Mutating a nanobody against an archaeal phosphoribosyltransferase domain protein

The target is a phosphoribosyltransferase domain-containing protein from Candidatus Pacearchaeota archaeon: MDFPEEFIRRGQFKLHSGDLSNKLYDVNSMLTNEQWFDFIKVGIPLGDYTYVGIATAGAIIASHFKPYAMVKDKELKGEVLGRYVLIDDVCTTERSLRDAIKIIGRLPEHIFVVVDRRTSKDLGINALFEV

The starting binder is a nanobody, numbered sequentially along its chain: QVQLQESGGGLVQAGGSLRLSCAASRSISYIVIMNWYRQPPGMQRELVATIYISNFKDYADSVKGRFTISRDRARNTVYLQMNSLKPEDTGVYYCNAYEFDPRSGGGGEYWGQGTQVTVSS

Computed backbone of the complex, before any changes:
Amino acid sequence: MDFPEEFIRRGQFKLHSGDLSNKLYDVNSMLTNEQWFDFIKVGIPLGDYTYVGIATAGAIIASHFKPYAMVKDKELKGEVLGRYVLIDDVCTTERSLRDAIKIIGRLPEHIFVVVDRRTSKDLGINALFEV
Amino acid sequence: QVQLQESGGGLVQAGGSLRLSCAASRSISYIVIMNWYRQPPGMQRELVATIYISNFKDYADSVKGRFTISRDRARNTVYLQMNSLKPEDTGVYYCNAYEFDPRSGGGGEYWGQGTQVTVSS
């Protein structure tokens, strides 16, 4: 499935990884659209999980599920009891995901991202869009 | 309108395998959830397996480790691989799909007509 063109920003950008790119996948703007946010939420399985989001977009998404926790500024906010789903917006290098897993101290049952733009795929990730 | 057509059912001995297919009449890009249900003789329909648009998969406890749900987007088809079949797996298997188009807000729920699976001892 192709990422929607209306949320692709074109220009010259420095990604979270430090790499340069001529595209930005604007998940934050996507989350301001009710129907697109509902679409993202449907991709996340309901179950007996804590939903843990990586700030900022991942945490916004996760906050619509309960129980909820977030990782912000290398700190866990809230409690992660039992199995958990780790949620982020765009994955390029897996660094943010791995850092969050270290902070929580154990592996998630599932990892969900909105956009998977990885070149090296070591973690099992479920994504709405692969680019 | 999406039409769903199941195939691959039949008679099989216990311990055998079957692969069910559910073909969609058009692209499944906005099919956000696909399910397999089954209805055993004289019983209520029960959820067997789910595949999400994000490729998450979930299974009923009774089939975990024996059944696998998968998808071929190019063929607009969802599969249920059923291994180590038991007489208790006998029933009519139904494909079910939910559509949600985030551009229009439109969608729907669709059901196939079902395919019979009979597992003999």

All the structures and binding effects described here are predicted by computation, and none has been measured.

Does G105->H, at a CDR3 glycine that only grazes the target's Q35, make the nanobody a better predicted binder? No, it is about the same, and the starting design remains the parent sequence. The histidine settles against Q35, and the binder's Y30 picks up the target's F39, while the salt bridge between the binder's R103 and the target's E6 disappears. These changes may offset one another, or each may matter little.

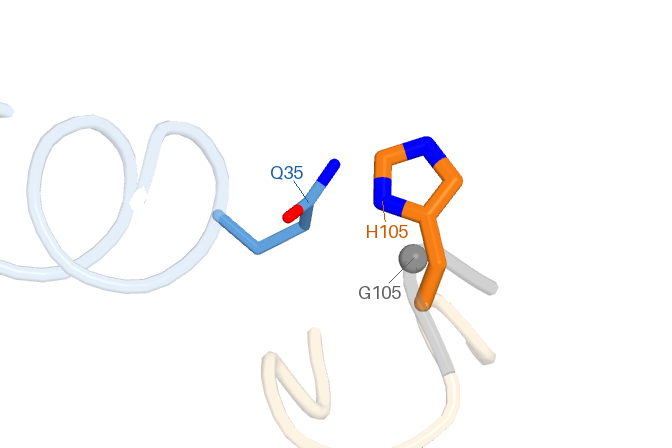
G105->H beside the target's Q35, with the old residue in gray, the new side chain in orange and the target in blue. Throughout, dashed lines are the polar contacts of just the one model drawn; only those that persist from model to model count as bonds in the text.

In CDR1, S29 just brushes the target's M1. Does S29->D leave predicted binding better or worse than in the parent sequence? Better, and this variant becomes the parent sequence. The aspartate lies more fully against M1. Once again the binder's Y30 gains the target's F39 and R103 loses its salt bridge, but since the same exchange brought no benefit with G105->H, the improvement probably comes from position 29 itself. An acidic side chain could suit the positively charged start of the target chain, although no salt bridge is seen there.

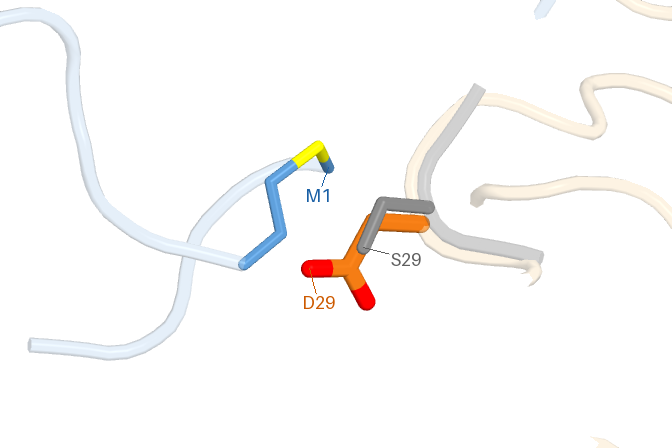
S29->D next to the target's M1.

Does F100->Y hurt predicted binding, where the CDR3 phenylalanine rests on Q35, D38 and F39 of a target helix? No, it is essentially unchanged, and the parent sequence keeps its phenylalanine. Tyrosine covers the same residues. The ring that both share seems to do the work, and the added hydroxyl finds no hydrogen-bond partner on the target.

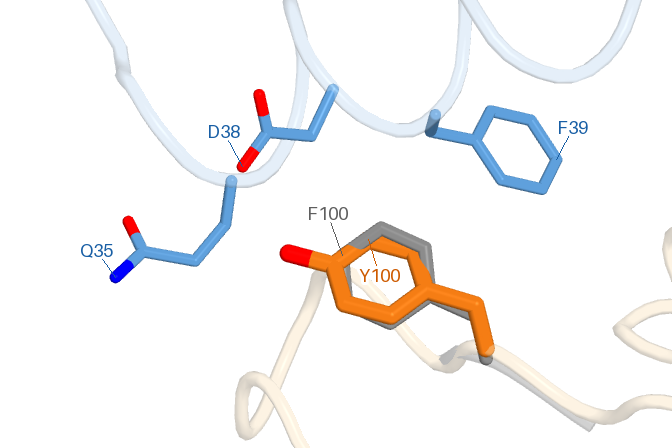
F100->Y with the target's Q35, D38 and F39.

Y98, at the base of CDR3, has no lasting contact with the target. Does Y98->L cost anything in modelled binding? No, binding holds at about the same level, and the mutation is not carried forward. Leucine also stays clear of the target, which probably explains why the exchange matters so little.

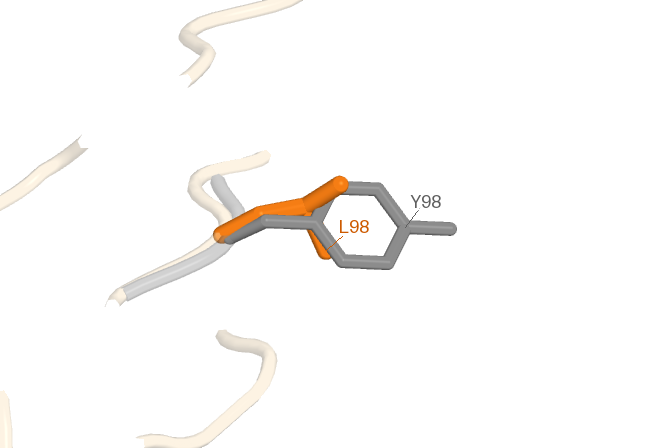
Y98->L, with no target residue near enough to be drawn.

Does F56->L, replacing the CDR2 ring that lies against the target's P45 and H110, give a better predicted binder? No, a worse one, so F56 stays. Leucine still reaches P45 and H110 and even adds the target's N126. Touching the same residues need not mean fitting them equally well: a flat aromatic face can stack against proline and histidine rings in a way that a branched chain cannot, and that is probably what is lost.

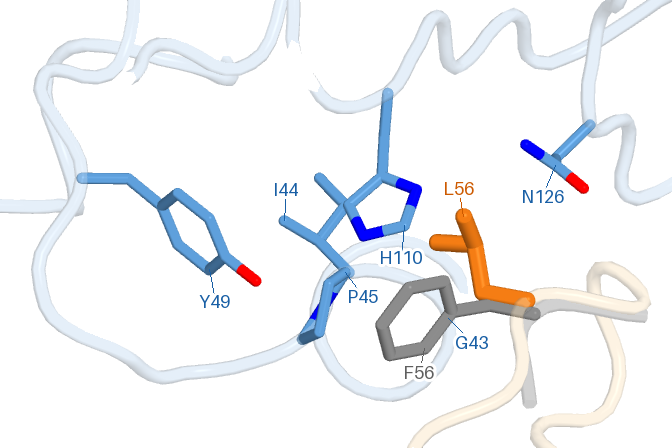
F56->L among target residues including P45, H110 and N126.

V32 in CDR1 nestles against the target's F39 and V42. Is binding expected to be better or worse with V32->D? Much worse, and the parent sequence is unchanged. The aspartate keeps contact with V42 but loses F39. A carboxylate pressed against this hydrophobic face of the helix would have to shed water with no polar partner in return, a likely reason for so large a drop.

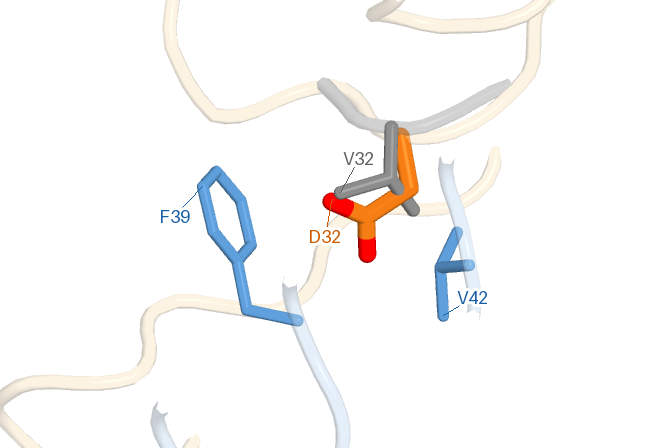
V32->D facing the target's F39 and V42.

Does P102->G hurt predicted binding, at the CDR3 proline that sits against the target's Q35, W36 and F39? Yes, badly, and the proline is retained. This variant cannot be placed on the target with any confidence, so there are no new contacts to describe. Glycine removes both the ring that meets the aromatic residues and the restraint that proline puts on the backbone, and either loss could be responsible.

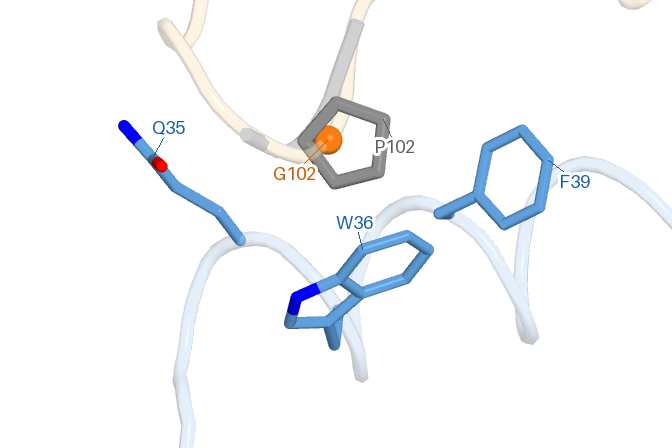
P102->G with the target's Q35, W36 and F39.

Does P102->I, which puts a branched hydrophobic side chain where the proline meets the target's Q35, W36 and F39, cost any predicted binding? Yes, a great deal, and the parent sequence stands. Isoleucine touches all the same residues, so the contacts alone do not explain the loss. Taken with the glycine variant, this suggests that the position needs proline's compact shape or its hold on the loop, and that hydrophobic bulk is no substitute.

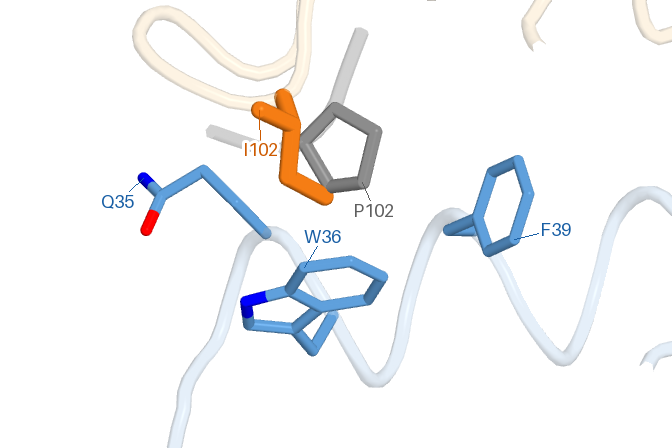
P102->I against the target's Q35, W36 and F39.

Does P102->M make a better predicted binder, with a long, flexible side chain replacing the proline beside the target's Q35, W36 and F39? No, a far worse one, and P102 again stays. Methionine also preserves those contacts. With tiny, branched and flexible replacements all faring poorly, the simplest inference is that proline's ring sets CDR3 in a shape that suits the target helix.

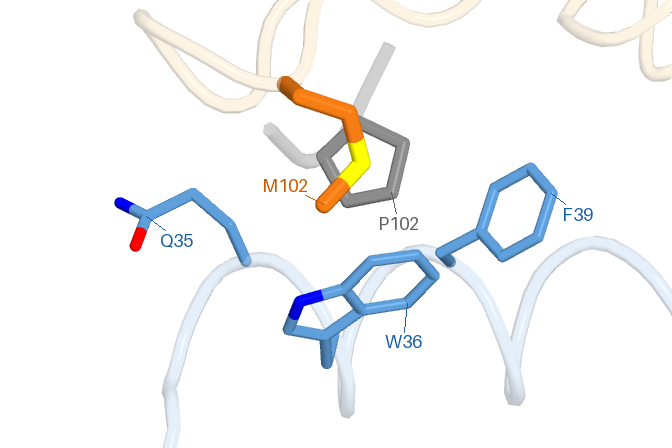
P102->M alongside the target's Q35, W36 and F39.

F56->T puts a small polar residue in place of the ring on the target's P45 and H110. Does that leave modelled binding better or worse? Worse, so the parent sequence keeps F56. Threonine maintains contact with P45 and H110 and forms a hydrogen bond to the target's N126. As with leucine, a new link to N126 apparently cannot make up for the missing aromatic surface.

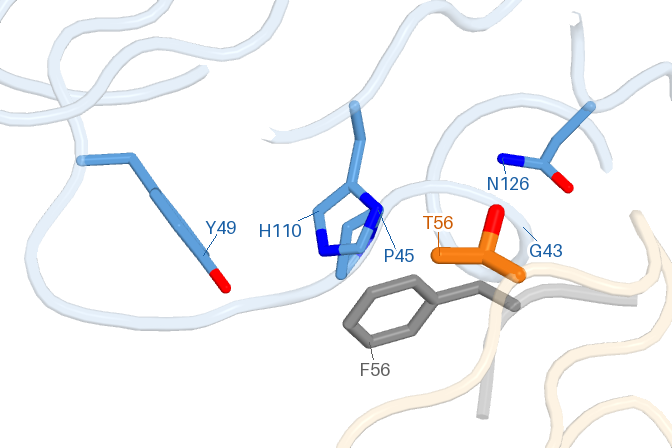
F56->T near target residues including P45, H110 and N126.

Does Y30->V hurt predicted binding, when the CDR1 tyrosine leans on the target's M1 and F39? No, it is about equal, and the variant is set aside. Valine gives up F39 and only skims M1, while other binder residues adjust around M1: D29 hydrogen-bonds to its backbone, P102 comes into contact with it, and I53 lets go. The tyrosine's contacts therefore look dispensable, perhaps because these adjustments compensate.

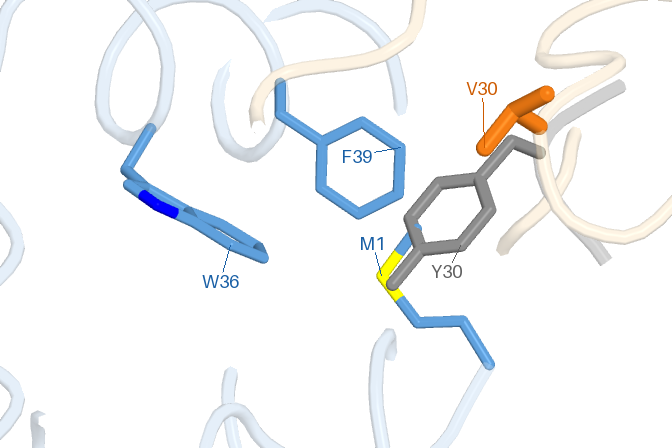
Y30->V with the target's M1, W36 and F39.

Does Y30->D, placing an acid where that tyrosine meets the target's M1 and F39, cost anything in predicted binding? Yes, binding weakens, and Y30 stays. Like valine, aspartate loses F39 and hardly reaches M1, and again the binder's P102 gains M1 as I53 loses it. This time, however, the binder's D29 also comes away from M1. Since valine is tolerated, the missing ring is unlikely to be the whole cause. More probably, a negative charge is unwelcome beside a hydrophobic patch and directly next to D29.

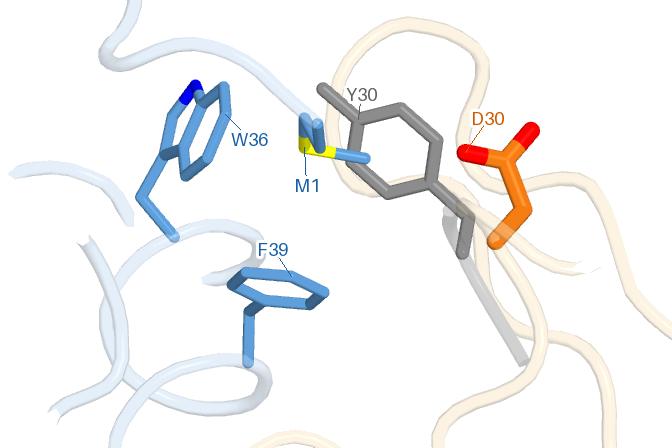
Y30->D with the target's M1, W36 and F39.

In CDR2, Y52 rests against the target's P45. Does Y52->K make the nanobody a better predicted binder? Yes, it does, and this variant, which also carries D29, becomes the parent sequence. The lysine gives up P45, lies along the target's G43 and hydrogen-bonds to the backbone of the target's V42 and I44. These residues sit where a helix ends and turns into a loop. Such places often expose carbonyl oxygens, so a slender side chain with a positive tip probably suits this spot better than a ring does.

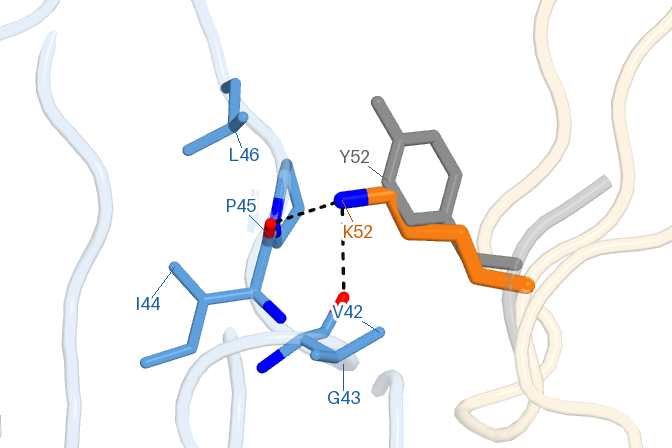
Y52->K beside the target's V42, G43, I44, P45 and L46.

S54 in CDR2 hydrogen-bonds to the backbone of the target's G43, fits against G43, F112 and N126, and makes a backbone-to-backbone hydrogen bond with the target's A127. Is predicted binding better or worse after S54->I? Far worse, and the serine is kept. Isoleucine still touches G43, F112 and N126 and adds the target's L128, but the hydrogen bonds to G43 and A127 are gone.

The disturbance spreads. The binder's K52 loses its hydrogen bond to the target's V42 and its contact with G43, and the binder's I33 leaves V42. New contacts from the binder's I53, F56 and R103 to the target's L128, N126 and W36, respectively, do not rescue it. The likely reading is that a bulky side chain with no hydroxyl pushes CDR2 out of its close fit with the target backbone.

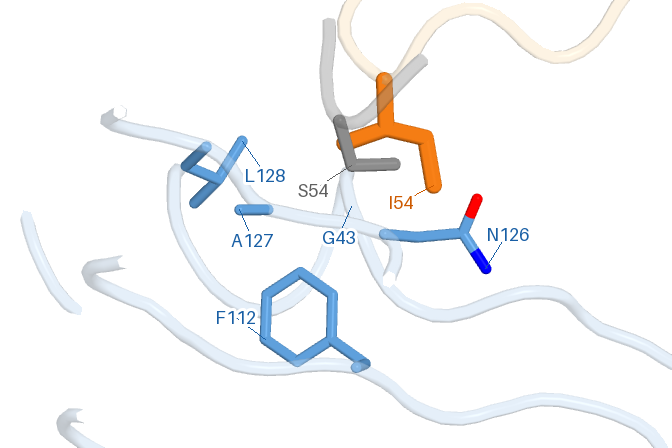
S54->I among the target's G43, F112, N126, A127 and L128.

Does F56->L hurt predicted binding with K52 in place, now that the phenylalanine rests on the target's P45 and H110 and hydrogen-bonds through its own backbone to the target's N126? Yes, it does, and the parent sequence is unchanged. Leucine holds on to P45 and H110 but loses the bond to N126, while the binder's R103 gains contact with the target's W36. Leucine falls short with either residue at position 52, which again points to the value of the ring.

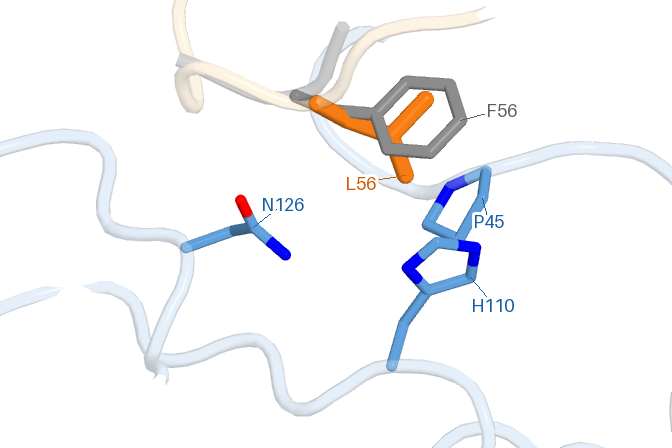
F56->L in the K52 background, with the target's P45, H110 and N126.

Which design comes out best overall? The one carrying S29->D and Y52->K, which is predicted to bind far better than the starting nanobody, with a confidently modelled interface.

Its sequence is: QVQLQESGGGLVQAGGSLRLSCAASRSIDYIVIMNWYRQPPGMQRELVATIKISNFKDYADSVKGRFTISRDRARNTVYLQMNSLKPEDTGVYYCNAYEFDPRSGGGGEYWGQGTQVTVSS

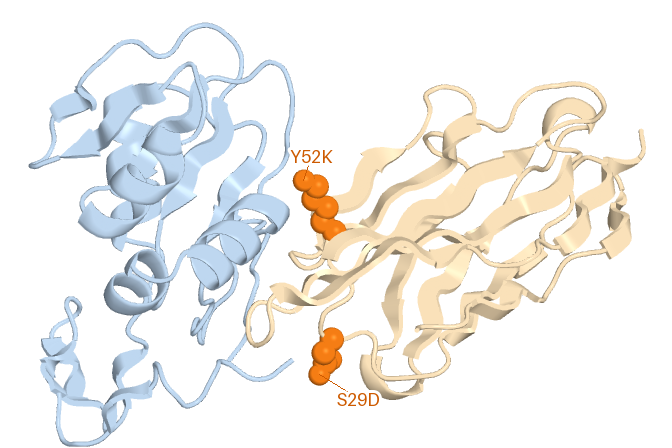
The whole final complex, with the target in pale blue, the binder in pale orange and the mutated side chains, D29 and K52, as orange spheres.

What, then, does this target want from a binder? On the helix bearing the target's Q35, W36, F39 and V42, the predictions favor close, largely nonpolar packing: valine at binder position 32, proline at 102, and either phenylalanine or tyrosine at 100. The binder's I33 and I53 also lie on this face, though neither was mutated. Where the helix ends, the predictions favor hydrogen bonds to the target backbone, from lysine at binder position 52 and a small serine at 54. They also favor an aromatic ring at 56 against the target's P45 and H110, and aspartate at 29 beside the target's M1.

Binder positions 98 and 105 tolerate the substitutions tried, and position 30 accepts valine. The predictions argue against aspartate at 30 or 32, hydrophobic bulk at 54, a smaller nonaromatic residue at 56, and replacing the proline at 102, even with a residue that touches the same parts of the target.